# Fitting a nanobody to L-rhamnose mutarotase

How can one binder satisfy greasy side chains, charged groups and exposed backbone at once? This site on L-rhamnose mutarotase from Pseudomonadota presents all three, across helices, strands and a long loop. Covering nonpolar surface is favorable, but polar groups that lose their water need new partners.

Target sequence: MTHRHCFALDLIDQSQAVEAYEAWHRPGKTPAEVITFFRNQGVEDLQIFRAGNRLFMILDLCDEVSAEDFANAGNGAGVMKAWEDKMSAYQQPIVFGSVASQTPSQSWVVMSELFNFKGHL

Starting nanobody (VHH): EVQLVESGGGLVQPGGSLRLSCVGSGRISYEYELGWYRQAPGQEPEFLARIGFLGGTYYADSVKGRFTISRDLAKSTVYLQMDYLKPEDTAVYYCNAVNRQELEEAWGQGTQVTVSS

Backbone model:
Amino acid sequence: MTHRHCFALDLIDQSQAVEAYEAWHRPGKTPAEVITFFRNQGVEDLQIFRAGNRLFMILDLCDEVSAEDFANAGNGAGVMKAWEDKMSAYQQPIVFGSVASQTPSQSWVVMSELFNFKGHL
Amino acid sequence: EVQLVESGGGLVQPGGSLRLSCVGSGRISYEYELGWYRQAPGQEPEFLARIGFLGGTYYADSVKGRFTISRDLAKSTVYLQMDYLKPEDTAVYYCNAVNRQELEEAWGQGTQVTVSS
């Protein structure tokens, strides 16, 4: 069994940033140590989709790994910190609500599940 | 609701280091973005650092290379390691937790950092 988690983020809305971000995610271009880290932390699948400058990530974790366990393993250090820092150069915050009530964010935002078909069976 | 408490502030000489801690009284889930701000008297609050779900970090230019944010979600704690401190770093330091989906934001009451020769 897997547990699915979904996230949203924006890229800087410039063709150079979009192209560079995509280039880093092509097969063979993402550092092998990042891929190994994901496997070791119970990632069963990780997909990133783009529409314009909007990104959508699906993260499937095995049953033994909670989202908190995975997040804590990434804890701003090591190979994940280096990768996230590099990627942050192409990303920009998603803005919610009033600007006065928001803080800057250039990290993935957890999405709430609004509808689950299986919950209606 | 999350309640945040900062600690670790104090008096330090220029060039010194401090490590601030911020502990949540409730559970800080991975859904929260965690950050640090500071405010000197008579100035607007200044963003310093933030750490997100995958451990990605973002820093203000004024502190990049000197300050390091980290966290331990099992302890509901976020940290700010401050190195090479300068007199202009003197301020009250606040931690902040934001859940953007629920539009929830929490602030600590602050911890004083004073850098003086």

All structures and binding outcomes here are computed, and none has been tested experimentally. Numbering runs sequentially along each chain, not by an antibody scheme. Each trial modifies the running best, initially the starting nanobody.

## Trial 1: E102R

Problem: What does reversing a charge in the binder's CDR3 loop do?

Solution: The variant ties with the running best in silico and is set aside. Glu102 only grazes target Ser112, and arginine finds no lasting partner, suggesting a peripheral position.

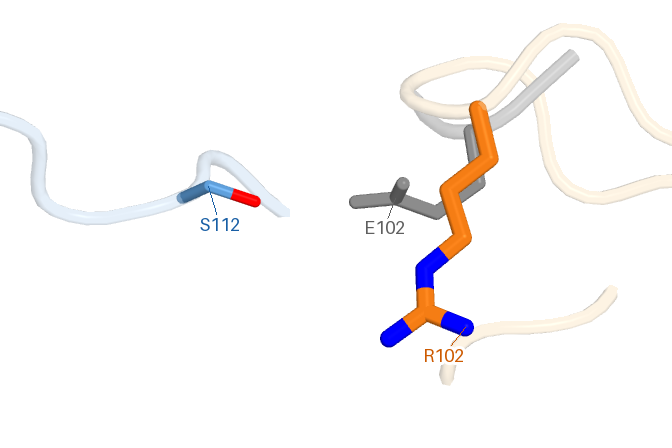
E102R near target Ser112, with the old side chain gray, the new one orange and target residues blue. In every panel, a dashed line is a polar contact in that particular model; a bond that most other predictions lack is treated as absent in the text.

## Trial 2: R50E, V98I

Problem: How does an acid in CDR2 fare alongside a larger branched residue in CDR3?

Solution: The pair outperforms in silico and becomes the running best. Arg50 hydrogen-bonded to the backbone of target Pro104; Glu50 instead bonds to the backbone of target Gln106 and Ser107 and to the latter's hydroxyl. Ile98, like valine, rests against target Thr103. A better polar match to the loop may help, but neither replacement is isolated.

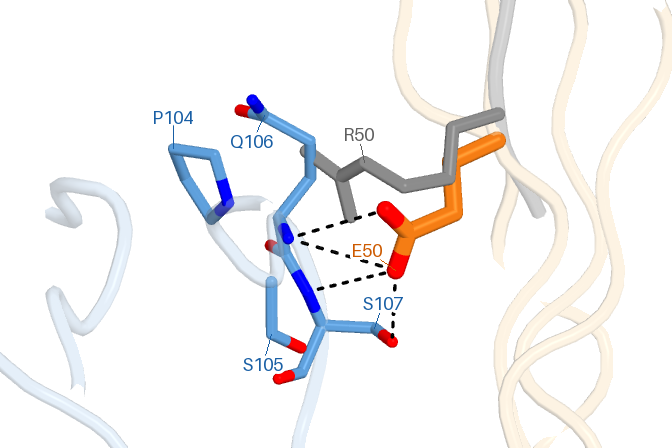
R50E beside target Pro104, Ser105, Gln106 and Ser107.

## Trial 3: T57K, R100Q, Q101P, L103G

Problem: What follows from remodeling CDR3 while adding a lysine to CDR2?

Solution: The combination underperforms in silico and is dropped. Gln100 keeps arginine's bond to target Thr103 but not to Ser101. Pro101, lacking an amide hydrogen, loses the bond to target Met111's backbone. Gly103 gives up packing on target Ala100, while Lys57 hardly reaches the target. Any of these could contribute.

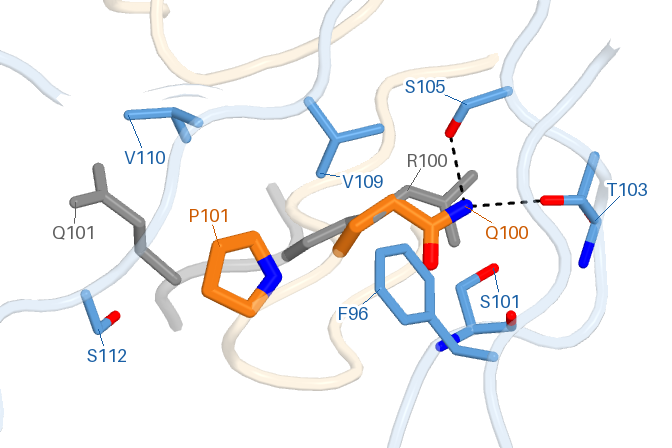
R100Q and Q101P near target Phe96, Ser101, Thr103 and Val110.

## Trial 4: R27Q

Problem: Can neutral glutamine stand in for arginine in CDR1?

Solution: This replacement underperforms in silico, so arginine stays. Arg27 forms a salt bridge with Glu68 on a target helix, whereas glutamine makes no stable contact. The charge pair probably helps anchor CDR1.

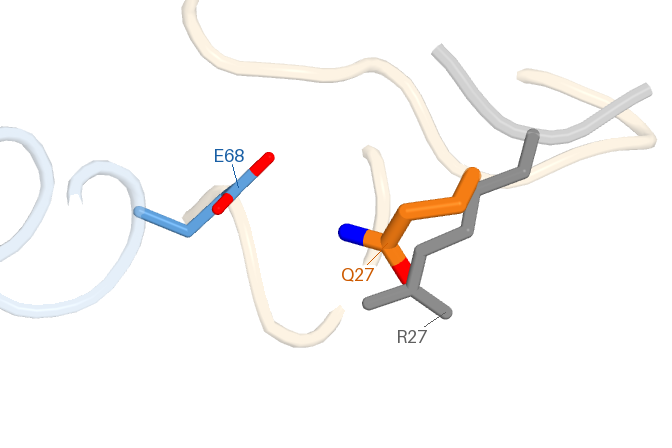
R27Q beside target Glu68.

## Trial 5: Y30R, G52Y, F53I, I98Q

Problem: What happens when replacements span all three CDRs?

Solution: The variant underperforms by a wide margin in silico and is discarded. No reliable binding pose emerges. It removes two aromatic rings that lay against target Ala67 and Ala71, adds bulk near target Ser107 and makes the contact with target Thr103 polar. Their separate effects cannot be read here.

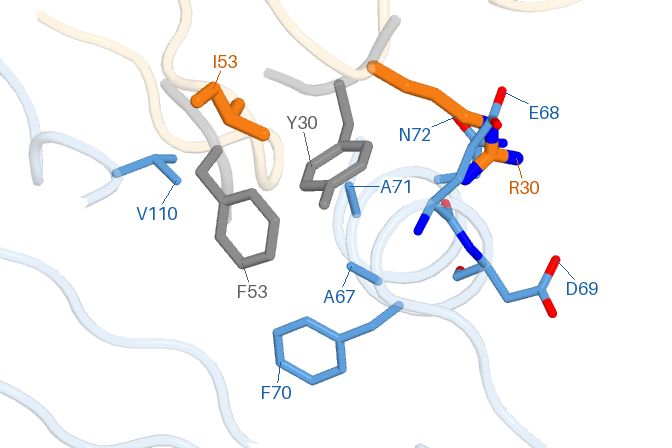
F53I and Y30R, laid onto the earlier design's pose, near target Ala67, Glu68, Phe70 and Ala71.

## Trial 6: T57S

Problem: Does removing a methyl group in CDR2 matter?

Solution: Performance in silico is essentially unchanged, and threonine remains. Both residues merely brush target Lys81 and Asp85, so the methyl seems to contribute little.

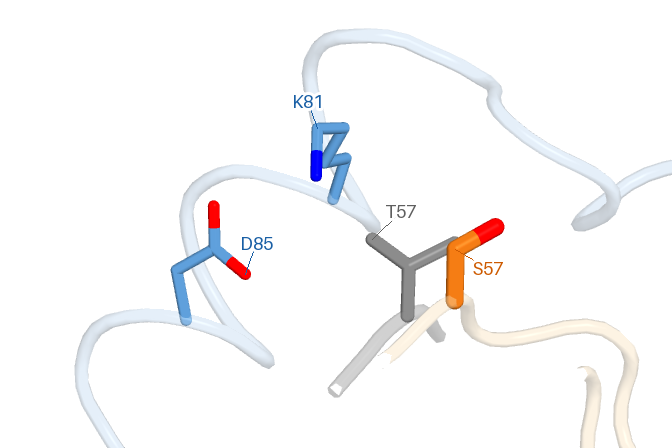
T57S near target Lys81 and Asp85.

## Trial 7: G52H

Problem: How does a ring fare in place of this CDR2 glycine?

Solution: Histidine severely underperforms in silico and is rejected. Gly52 sits just within reach of target Ser107; with histidine, the complex has no dependable pose. As with the tyrosine in trial 5, the ring may crowd the interface or distort CDR2.

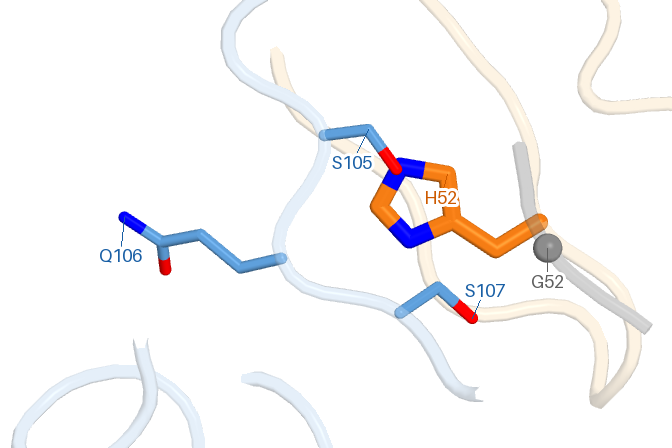
G52H beside target Ser105, Gln106 and Ser107.

## Trial 8: E50R, R100Y

Problem: What if arginine returns to CDR2 while tyrosine enters CDR3?

Solution: Together they underperform in silico, and neither is kept. Arg50 forfeits glutamate's bonds to target Gln106 and Ser107. Tyr100 packs against target Phe96 and Val109 but loses the backbone bonds to Ser101 and Thr103. Both plausibly weaken the predicted grip on the loop.

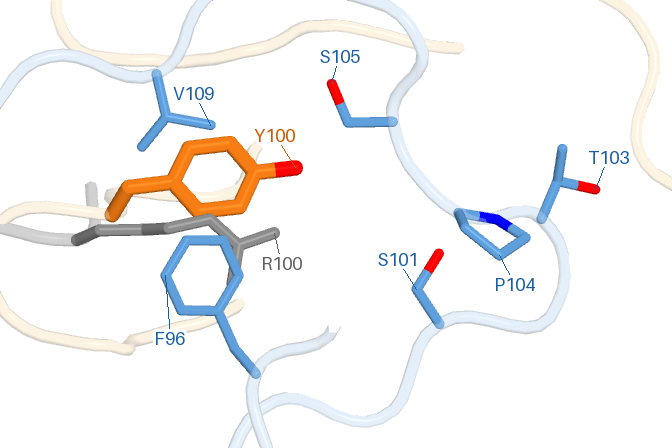
R100Y among target Phe96, Ser101, Thr103 and Val109.

## Trial 9: F53V

Problem: What comes of trading CDR2's phenylalanine for valine?

Solution: Valine outperforms in silico, giving a new running best. Phe53 pressed against target Phe7, Ala67, Phe70 and Ala71, while Val53 touches the area only lightly. Binder Leu73 gains packing on target Glu68. Perhaps the smaller residue lets the nanobody settle more comfortably, though the contacts alone do not explain the gain.

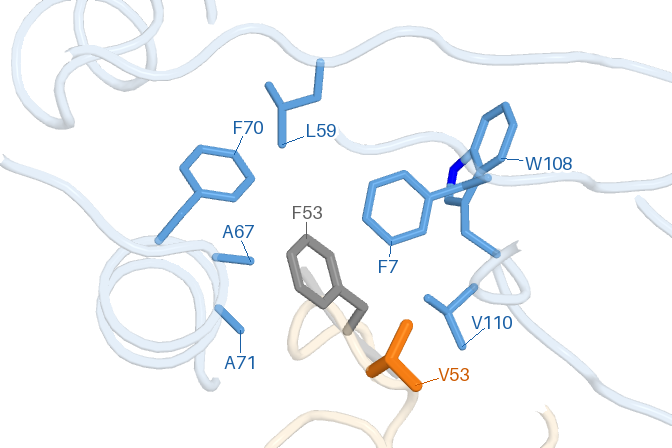
F53V near target Phe7, Ala67, Phe70 and Ala71.

## Trial 10: E31A, G55F

Problem: How does trimming CDR1 combine with enlarging CDR2?

Solution: In silico, the pair underperforms and is set aside. Ala31 packs on target Val110, which glutamate only skimmed. Phe55 reaches well beyond glycine to target Phe70, Gly74, Met80 and Glu84, but binder Glu50 loses its contacts with target Gln106. The ring may displace CDR2, although it is not tested alone.

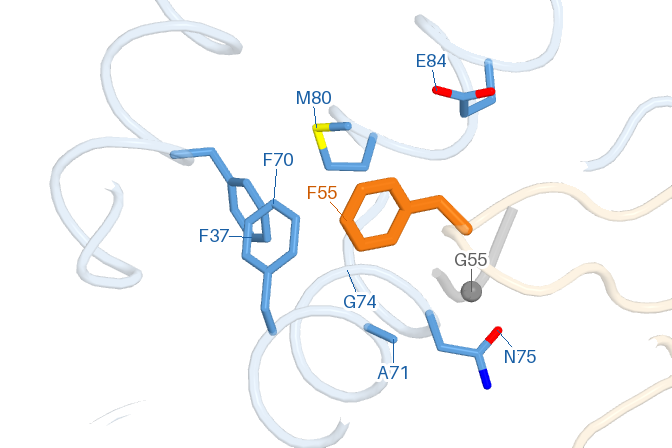
G55F among target Phe70, Gly74, Met80 and Glu84.

## Trial 11: T57A

Problem: Can alanine substitute for the CDR2 threonine?

Solution: Alanine underperforms in silico and is not adopted. Threonine's faint contacts with target Lys81, Glu84 and Asp85 shrink to Asp85 alone, and binder Arg100 loses its bond to target Ser101. Since serine was tolerated, the hydroxyl may matter, but no direct bond shows why.

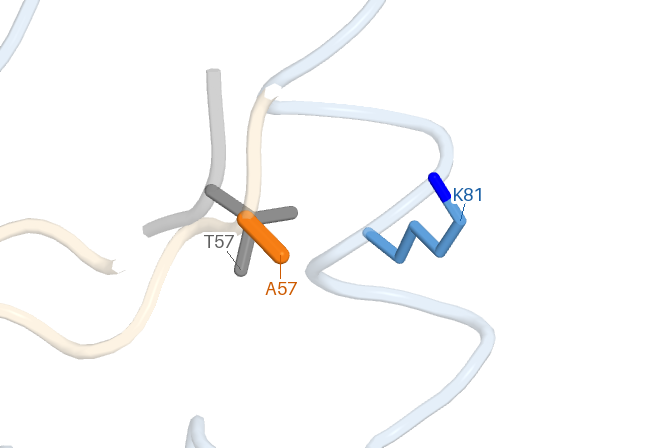
T57A near target Lys81.

## Trial 12: R100K

Problem: Are arginine and lysine interchangeable here in CDR3?

Solution: They come out level in silico, so arginine stays. Lysine preserves packing on target Phe96 and Val109, while exchanging backbone bonds to target Ser101 and Thr103 for one to Ile94. Either long, positive side chain appears to serve.

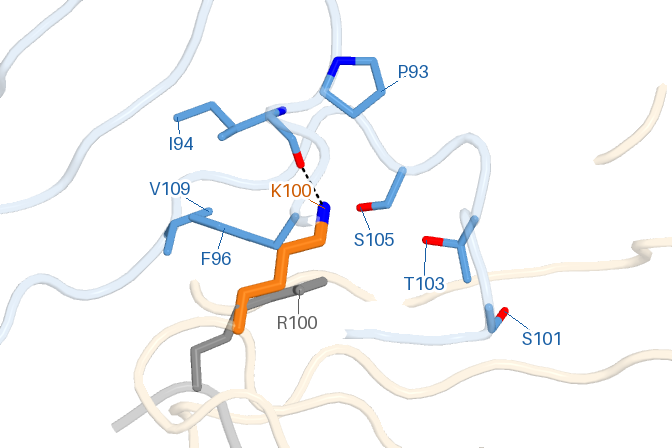
R100K among target Ile94, Phe96, Ser101, Thr103 and Val109.

## Trial 13: T57S

Problem: How does this CDR2 serine behave now that the binder carries Val53?

Solution: It again matches the running best in silico and is not retained. Threonine's marginal contacts around target Lys81 fade away, apparently without cost.

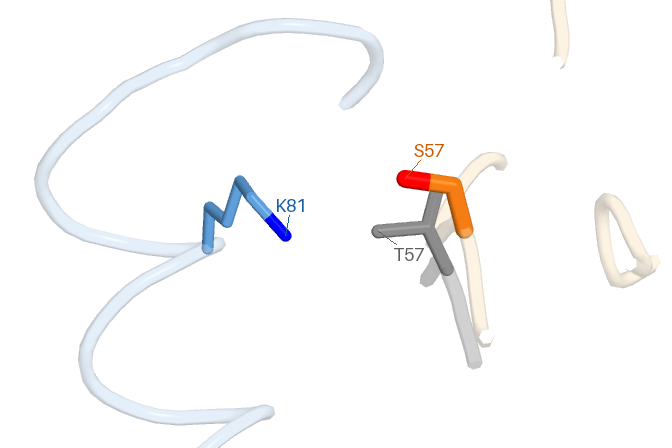
T57S beside target Lys81.

## Trial 14: G55S

Problem: What does a small polar side chain do at this CDR2 glycine?

Solution: The serine variant underperforms in silico, leaving glycine in place. Where glycine made only glancing contact, serine bonds to the backbone of target Ala71 and packs on Gly74 and Asn75. Added contacts accompany a setback, as with Phe55, suggesting that the loop needs glycine's conformational freedom.

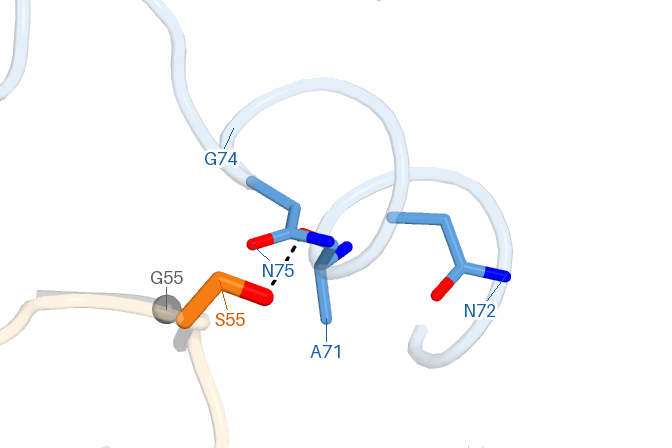
G55S near target Ala71, Gly74 and Asn75.

## Trial 15: E31A, E50H, T57S, R100K

Problem: What results when a CDR2 histidine joins three previously tried replacements?

Solution: The combination outperforms in silico, and all four enter the running best. His50 leaves glutamate's partners, target Gln106 and Ser107, to pack on Thr103 and hydrogen-bond to Ser105. Ala31 and binder Tyr30 now pack on target Val110, a nonpolar surface that plausibly suits alanine better than an acid. Lys100 bonds to target Ile94's backbone, and Ser57 stays peripheral. Those two were neutral individually, which points toward Ala31, His50 or cooperation among the four.

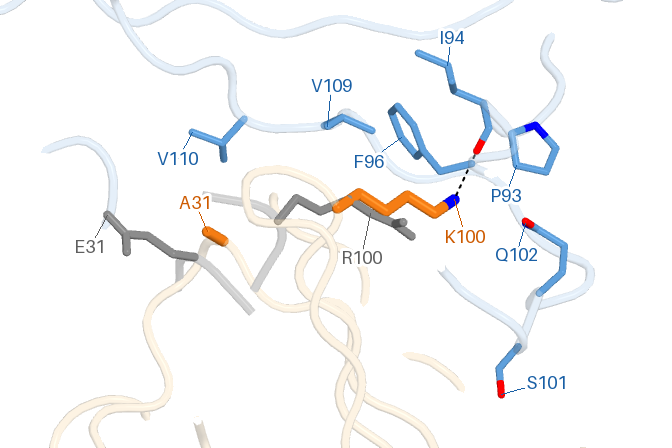
R100K and E31A near target Ile94, Phe96, Val109 and Val110.

## Trial 16: L103M, E105D

Problem: What do two conservative CDR3 replacements accomplish?

Solution: The variant holds even in silico and is not carried forward. Met103 keeps leucine's packing on target Phe96, and Asp105 preserves glutamate's bonds to target Ala100 and Ser101. Both add contact with target Val99, but binder Ile98 loses it, possibly offsetting any benefit.

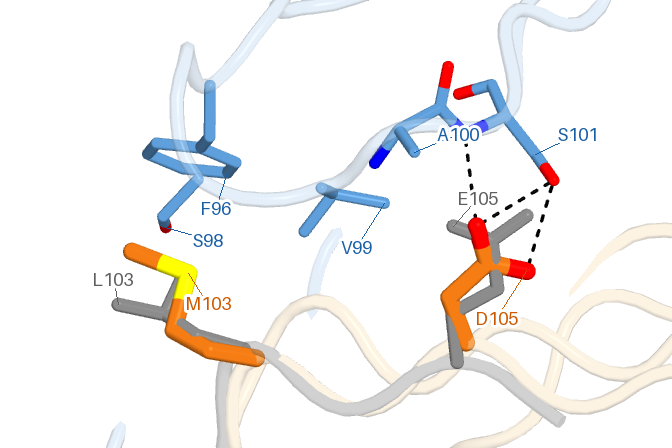
E105D and L103M beside target Phe96, Val99, Ala100 and Ser101.

## Trial 17: G56E

Problem: How does an acid fare at this CDR2 glycine?

Solution: It makes no appreciable difference in silico, and glycine stays. Glu56 turns a faint contact with target Glu84 into packing, and binder Ser57's backbone bonds to target Lys81. Repulsion between the acids might cancel these gains.

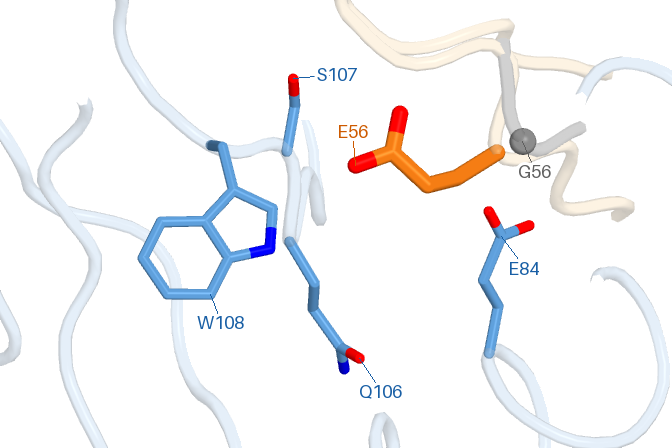
G56E near target Glu84 and Trp108.

## Trial 18: Y30F, L54Y

Problem: What follows from removing a hydroxyl in CDR1 and adding an aromatic ring in CDR2?

Solution: The pair heavily underperforms in silico and is dropped. Phe30 keeps all of tyrosine's packing partners. Tyr54 retains leucine's contacts with target Phe7 and Trp108 and extends to Met57, Phe70 and Ala71. Crowding or a buried hydroxyl could be responsible, but the loss of Tyr30's hydroxyl cannot be ruled out.

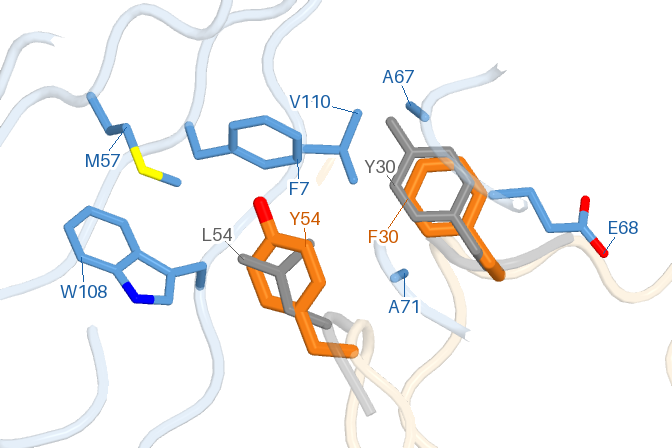
L54Y and Y30F among target Phe7, Met57, Ala71, Trp108 and Val110.

## What this target wants from a binder

The overall best design comes from trial 15 and carries E31A, R50H, F53V, T57S, V98I and R100K. It far outperforms the starting nanobody in silico, with moderate confidence in its predicted interface.

Final sequence: EVQLVESGGGLVQPGGSLRLSCVGSGRISYAYELGWYRQAPGQEPEFLAHIGVLGGSYYADSVKGRFTISRDLAKSTVYLQMDYLKPEDTAVYYCNAINKQELEEAWGQGTQVTVSS

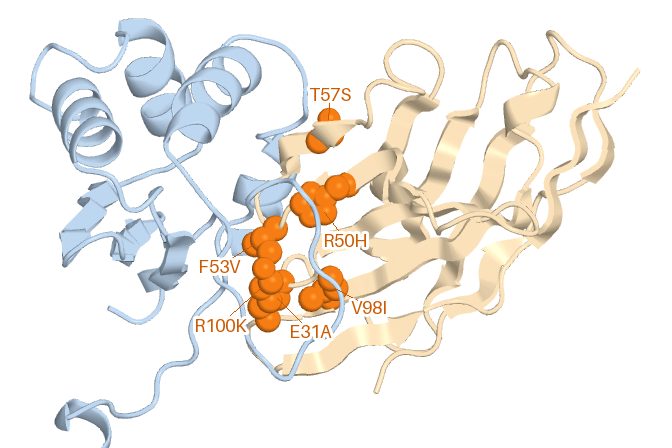
The final complex, with the target pale blue, the binder pale orange and side chains that differ from the start as orange spheres.

The predictions favor a positive binder residue 27 opposite target Glu68, and modest hydrophobic side chains near target Phe7 and Trp108, where binder Val53 and Leu54 sit. Binder Tyr30 spans target Phe7, Ala67, Ala71 and Val110, with Ala31 beside it, although neither position was varied alone.

Along the target's long loop, the models favor hydrogen-bonding partners backed by nonpolar packing. The binder supplies His50 at target Thr103 and Ser105, lysine or arginine at position 100 across target Phe96 and Val109, and an acid at position 105 for target Ala100 and Ser101. Binder Ile98 and Leu103 cover target Val99 and Phe96, respectively.

The predictions also favor glycine at binder positions 52 and 55 and a small hydroxyl-bearing residue at 57. They argue against neutralizing Arg27 or loading CDR2 with bulky rings at positions 52 to 55, even when those rings add contacts.